# Minibinder design against a predicted Nocardia esterase

The target was a predicted Nocardia esterase of the alpha/beta hydrolase fold.

Target sequence: MQHTLAPVLVIVPGLGDHGDNHWHNQLAATIPGTRTVRRPSGDALLNRDAWVTALDNTLREIPHPVVLVAHSAGVLTTVHWACRPTRDIHAALLVTPPDFEHPLPDGYPSTDQLTAHGWNPIPGRQLGFPSILATSSNDPLATRRRVAGLAETWGSRLVDLGPVGHLDPTAGYGPWPRAQHLLDELTTTADK

Starting binder sequence: SSEDDKQIEAIMRLFANMYKGQGLEILKELDDGKAYILRRKDGIEFLLSAEDNDSINLEIKKQ

Structure prediction before any mutation:
Amino acid sequence: MQHTLAPVLVIVPGLGDHGDNHWHNQLAATIPGTRTVRRPSGDALLNRDAWVTALDNTLREIPHPVVLVAHSAGVLTTVHWACRPTRDIHAALLVTPPDFEHPLPDGYPSTDQLTAHGWNPIPGRQLGFPSILATSSNDPLATRRRVAGLAETWGSRLVDLGPVGHLDPTAGYGPWPRAQHLLDELTTTADK
Amino acid sequence: SSEDDKQIEAIMRLFANMYKGQGLEILKELDDGKAYILRRKDGIEFLLSAEDNDSINLEIKKQ
């Protein structure tokens, strides 16, 4: 009887995701073998191709089935990568994508800057793997309606988390134990 | 190097400004732009700090 290898988690962070007390870094520290995509540095920080390349480089090193866990801009990195996938993905948990196609709060890069760096247009095609898209009802970076539209376009199961802000440490989410419950649901469905 | 420091300072300024856009207040810039004190509306303060691109942290500041 042949058994499949156990999946490996790959964390796809957002632009400003950092620190040991971010929920996805705590998840990575808890689950052995988890890989985290390295943030591009310097002039490449805002460059979408650099993020997609970093994801692809990480994925090429992993001979196991992969489950992606993406937060914020990491969700957009994932969907851009999925336009020309270089391997199969077992499943993806996609958490609180920002809406780079509409103005973000002051302090964020402008829509024009994000477009010039290759983030827009956001891909509008079905992903080739099972996914959960988890949305916040009070995310300052995207409306619930916009994220629901992305879920339909990508073929993701939409999960409304309620008023969890942008789901980062400043919103109180160093720990986020619901991530494991969502991963369990996702991988149970994807195993079929 | 001084160019690495300038890149870190620029990234940290971007991150601090993005937190400001989320509704936090920038109370103080420290360490030549490699650290910031941020305050949430309920009064909780955070330290955003960096040594390099791979060592950026955000943590609750003890009062």

All structures and outcomes here were computed, and no affinity was measured.

## 1. Q22H

Binder Gln22, in helix 1, lay against target Tyr108 and hydrogen-bonded to it. With histidine there, predicted binding was greatly reduced from the starting design, which remained the parent for the next replacement. No reliable complex emerged; the more rigid ring may have fitted this arrangement poorly.

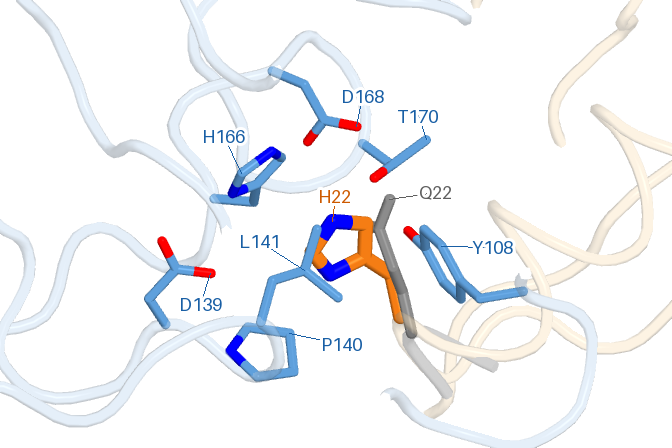
Q22H overlaid on the parent's pose near target Tyr108 and Asp168, with the old side chain gray, the new one orange and target residues blue. Throughout, dashed lines are the polar contacts of just the one model drawn; the discussion ignores those that don't recur across predictions.

## 2. F46L

In binder strand 3, Phe46 rested on target Thr170. Leucine was computed to be strongly unfavorable, and the binder could not be placed with confidence. A smaller side chain may have left Thr170 poorly covered.

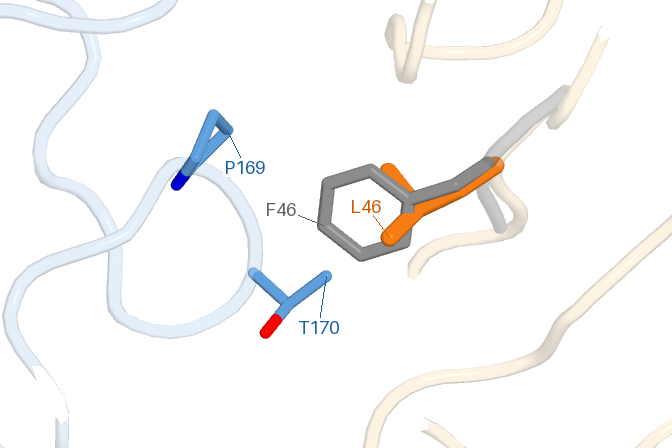
F46L overlaid on the parent's pose, with target Pro169 and Thr170.

## 3. D54P

Asp54, in a binder loop, formed a salt bridge with target Arg38. Predicted binding fell sharply with proline, leaving no trustworthy model. Proline lacks the charge and restricts the backbone, and either could have mattered.

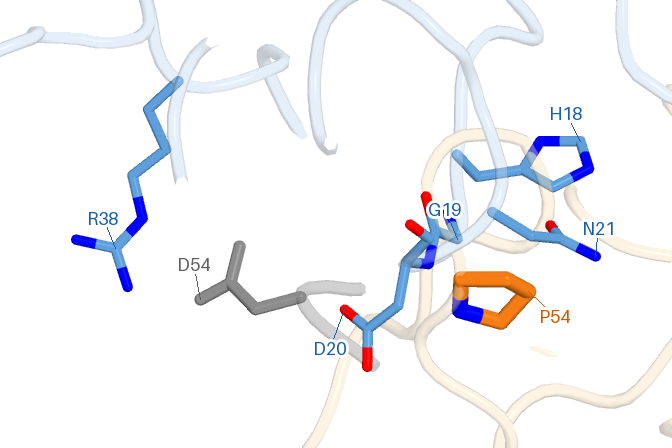
D54P overlaid on the parent's pose near target Asn21 and Arg38.

## 4. M18V

Met18 in binder helix 1 contacted target Tyr108 and shared a backbone hydrogen bond with it. Valine greatly reduced predicted binding. The pose became uncertain, perhaps because a short, branched side chain suits a helix less well than methionine.

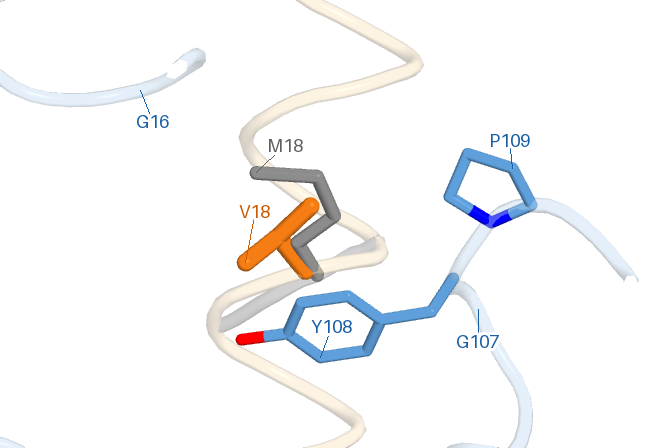
M18V overlaid on the parent's pose beside target Tyr108 and Pro109.

## 5. I11D

Ile11, earlier in binder helix 1, leaned on target Leu45. Predicted binding was greatly improved by aspartate, and this design became the parent.

Asp11 kept the Leu45 contact and added a hydrogen bond to the backbone of target Gly42, which probably anchored this part of the helix. Binder Leu14 also reached target Leu45, binder Met18 met target Leu15, and binder Gln22 bonded to target Asp168. Binder Arg40 lost its hydrogen bond to the target Thr170 backbone.

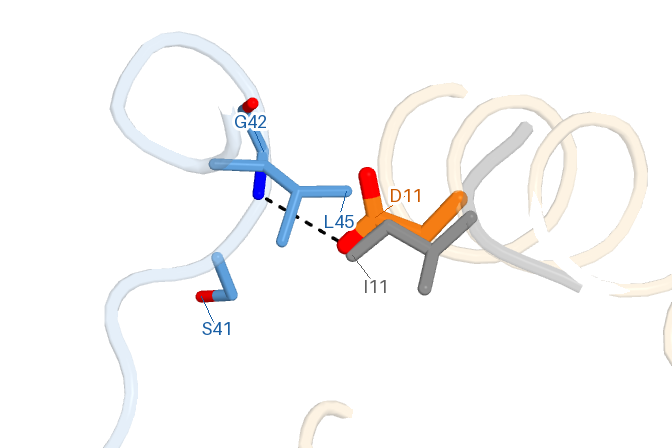
I11D with target Ser41, Gly42 and Leu45.

## 6. Q22H

In the new parent, binder Gln22 lay on target Tyr108 and hydrogen-bonded to Tyr108, Asp168 and Thr170. Histidine improved predicted binding and was carried forward alongside Asp11.

His22 kept both interactions with Tyr108 and added contact with target His166, though the bonds to Asp168 and Thr170 disappeared. Binder Gly21 gained a main-chain hydrogen bond with target Asp106, and binder Phe46 settled on target Thr170. Binder Arg40 switched its hydrogen bond from the target Pro169 backbone to that of Thr170. The same replacement had been unfavorable in design 1, so the ring apparently fitted only once Asp11 had adjusted the helix's seating.

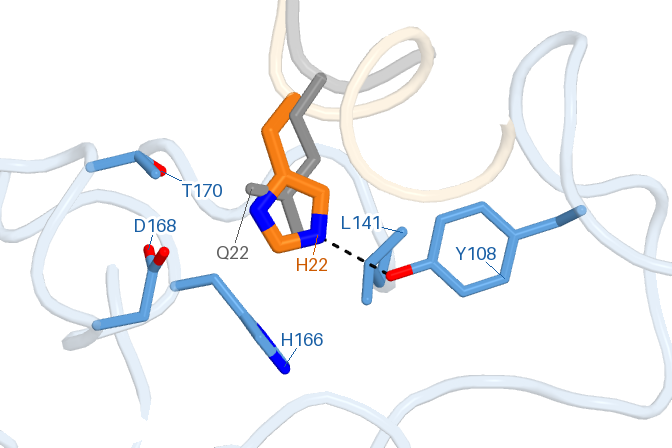
Q22H among target Tyr108, His166, Asp168 and Thr170.

## 7. M18V

Binder Met18 now touched both Leu15 and Tyr108 of the target. Valine was computed to be strongly unfavorable, and the parent was kept.

Val18 still reached both residues, and binder Tyr19 gained contacts with target Gly16 and His18. However, binder Gly21 lost its bond to target Asp106, while binder Arg40 and Phe46 lost interactions with target Thr170. As in design 4, valine may have disturbed how the helix sat.

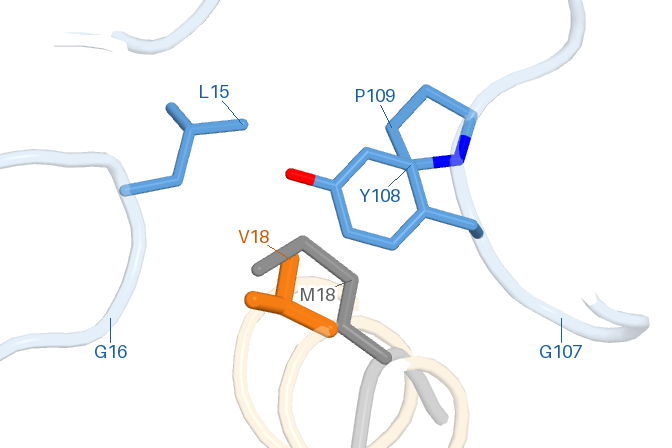
M18V with target Leu15, Tyr108 and Pro109.

## 8. L48R

Leu48, in binder strand 3, had no consistent contact with the target in this parent. Predicted binding dropped steeply with arginine, and no dependable complex was obtained. The contacts did not explain this, though a long, charged side chain might have disrupted the binder's own packing.

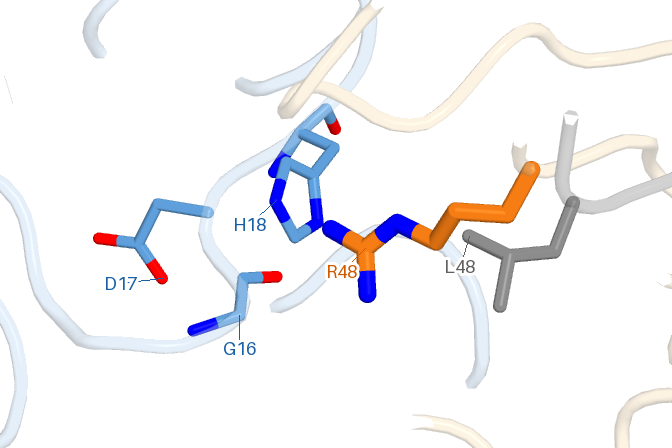
L48R overlaid on the parent's pose near target Gly16, Asp17 and His18.

## 9. R40P

From binder strand 2, Arg40 hydrogen-bonded to the backbone of target Thr170. Proline was computed to be highly unfavorable. Pro40 made no lasting contact with the target, and binder Tyr19 lost its bond to the target Gly16 backbone, although binder His22 gained one to target Asp168. Proline cannot donate a hydrogen bond and may also have distorted the strand.

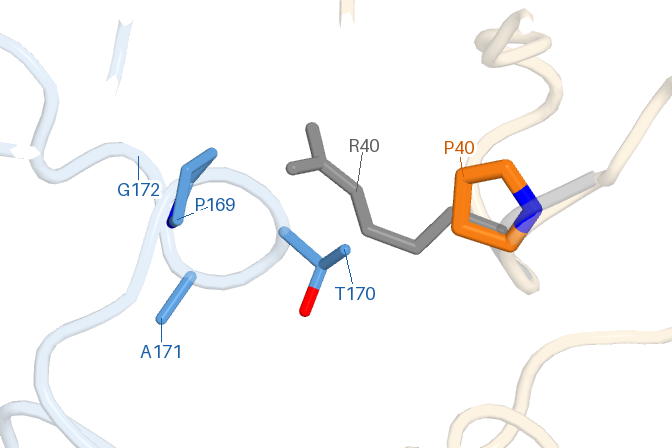
R40P beside target Pro169, Thr170 and Ala171.

## 10. L14F

Leu14 in binder helix 1 sat against target Leu45 and Leu46. With phenylalanine, predicted binding was essentially unchanged, so the parent retained leucine.

The ring kept those contacts and extended to target Pro109, while binder Tyr19 and His22 gained hydrogen bonds. Binder Asp11, Asn17 and Met18 lost packing against target Leu45, Gly107 and Leu15, respectively. The gains and losses seemed to cancel.

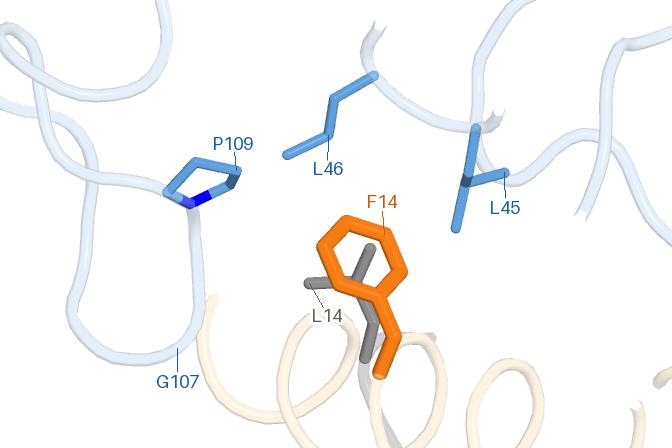
L14F with target Leu45, Leu46 and Pro109.

## 11. R40Y

Tyrosine took the place of binder Arg40, the hydrogen-bond partner of the target Thr170 backbone. Predicted binding was greatly reduced, and the binder's placement became unreliable. Together with design 9, this suggested that the site favored arginine's long, flexible reach to the backbone.

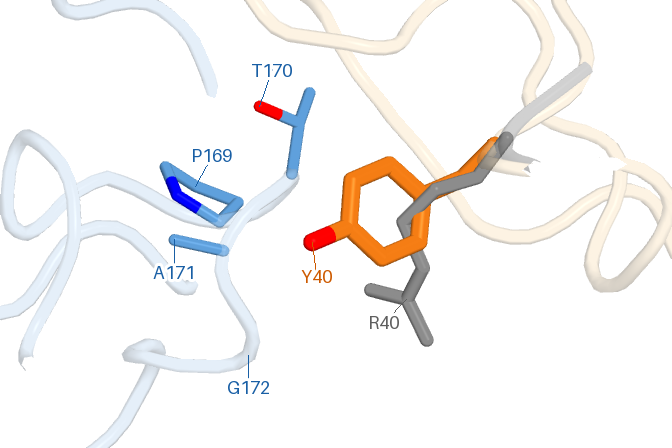
R40Y overlaid on the parent's pose near target Pro169 and Thr170.

## 12. Y19F

Tyr19 in binder helix 1 contacted target Thr170 and hydrogen-bonded to the target Gly16 backbone. Phenylalanine was computed to be very unfavorable and yielded no credible pose. Since only the hydroxyl was removed, its hydrogen bonding was probably important.

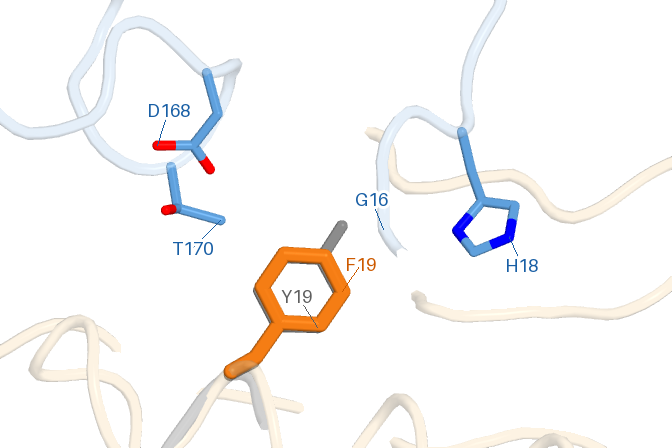
Y19F overlaid on the parent's pose, with target Gly16, His18 and Thr170.

## 13. L58I

Leu58, in binder strand 4, touched target His18 and Pro169. Predicted binding was improved with isoleucine, making this design the parent.

Ile58 kept both contacts, reached target Thr170 and gained a backbone hydrogen bond with target Asn21. Binder Phe15 and Asn53 engaged target Arg39, and binder His22 bonded to target Asp168, while binder Tyr19 lost its bond to target Gly16. Beta-branched residues suit strands, so isoleucine may have steadied this one against the target.

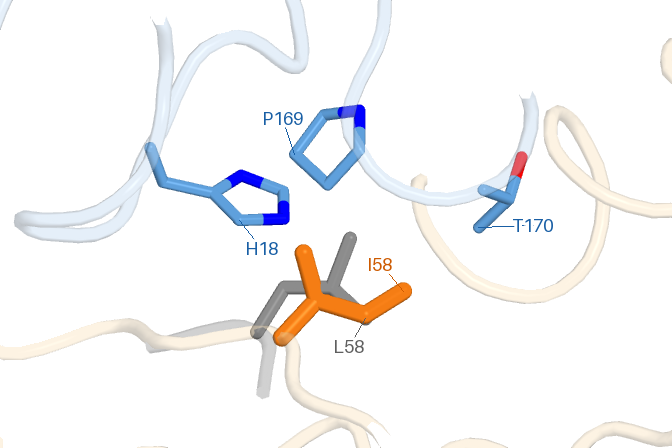
L58I with target His18, Pro169 and Thr170.

## 14. D11A

Binder Asp11 hydrogen-bonded to the target Gly42 backbone and touched target Leu45. Alanine greatly reduced predicted binding. Ala11 lost the bond and only grazed Leu45, while binder Met18 lost its contact with target Leu15 and binder His22 its bond to target Asp168. Both isoleucine and alanine fared worse than aspartate, which pointed to the polar anchor as the useful feature.

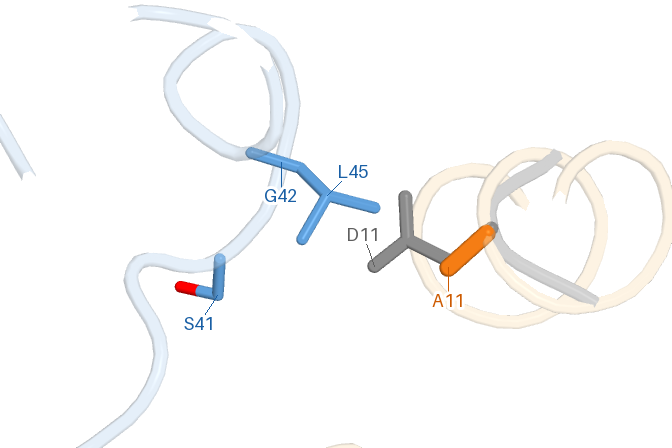
D11A with target Gly42 and Leu45.

## 15. L24Y

Leu24, in a binder loop, rested against target Thr170. Tyrosine was computed to be strongly unfavorable, with no well-defined complex. Its ring may have been too bulky for a spot that binder Tyr19, Arg40, Phe46 and Ile58 also approached.

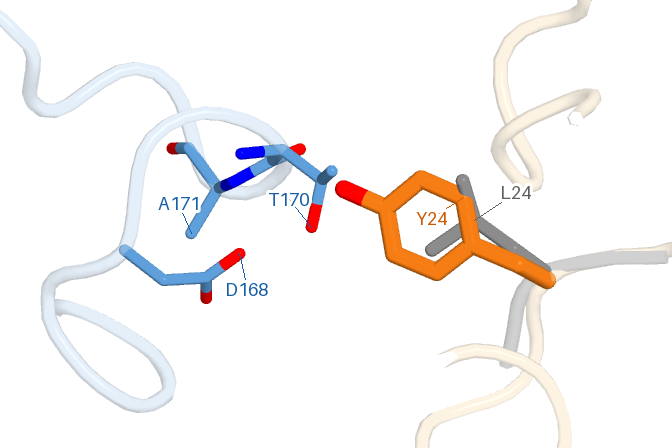
L24Y overlaid on the parent's pose near target Asp168, Thr170 and Ala171.

## 16. F15R

Phe15 in binder helix 1 spanned target Gly16, His18, Arg39 and Leu45. Predicted binding was reduced by arginine.

Arg15 touched and hydrogen-bonded to target His18, but gave up the other packing and brought a positive charge close to target Arg39. Binder Asp11, Leu14 and Asn53 also lost interactions with target Gly42, Pro109 and Arg39, respectively. Repulsion and poorer coverage probably outweighed the new bond.

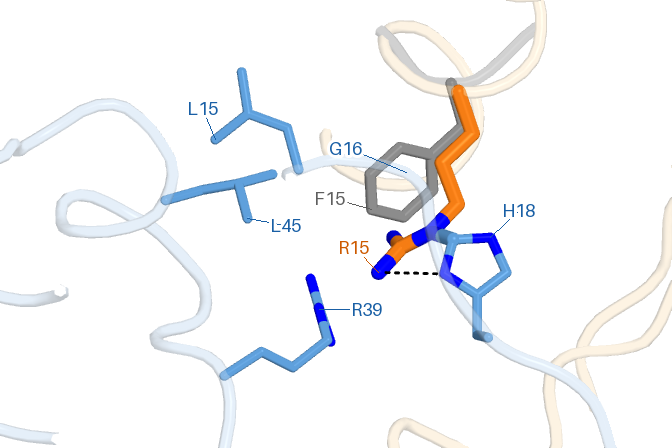
F15R among target Gly16, His18, Arg39 and Leu45.

## 17. G21I

Gly21 in binder helix 1 shared a main-chain hydrogen bond with target Asp106. Isoleucine caused a large drop in predicted binding, and no convincing pose was found. Its branched side chain probably blocked the close approach of the backbones.

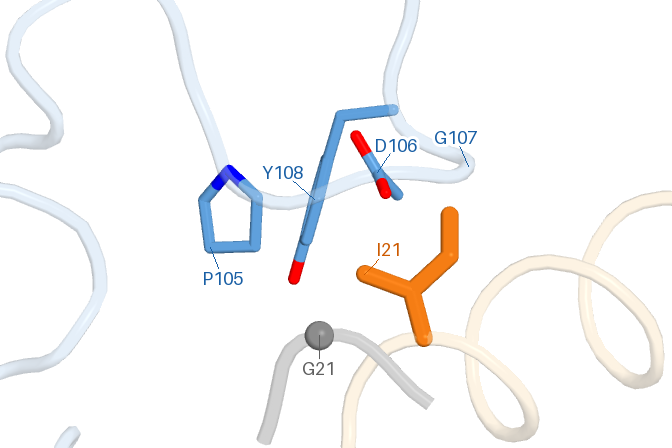
G21I overlaid on the parent's pose beside target Asp106 and Gly107.

## What the predictions favored

The best design was design 13, which combined I11D, Q22H and L58I. Its predicted binding was greatly improved over the start, and its interface was modelled with confidence.

Final binder sequence: SSEDDKQIEADMRLFANMYKGHGLEILKELDDGKAYILRRKDGIEFLLSAEDNDSINIEIKKQ

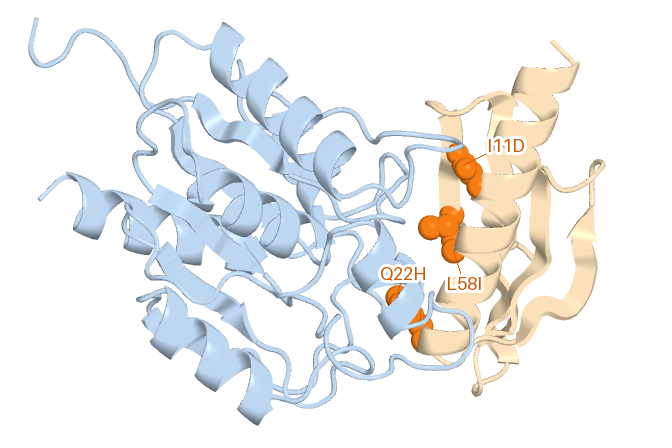
The final complex, with the target pale blue, the binder pale orange and side chains that differ from the start as orange spheres.

Along binder helix 1, the predictions favored aspartate at position 11 to bond with the target Gly42 backbone, and Phe15 to cover the surface between target His18 and Leu45. Position 14 accepted either leucine or phenylalanine. Near target Asp106 and Tyr108, they favored flexible Met18, small Gly21 and, with Asp11 present, His22. Binder Tyr19 appeared to need its hydroxyl, which bonded to target His18 in the final model.

Around target Pro169 and Thr170, the preferred binder residues were hydrophobic Leu24, Phe46 and Ile58, with Arg40 as a hydrogen-bond donor. Binder Asp54 paired with target Arg38, and Leu48 touched target His18.

The predictions argued against positive charge at binder positions 15 and 48, proline at 40 and 54, valine at 18, a smaller side chain at 46, and added bulk at 21 or 24. They also disfavored replacements that removed the polar groups of Asp11, Tyr19 or Arg40.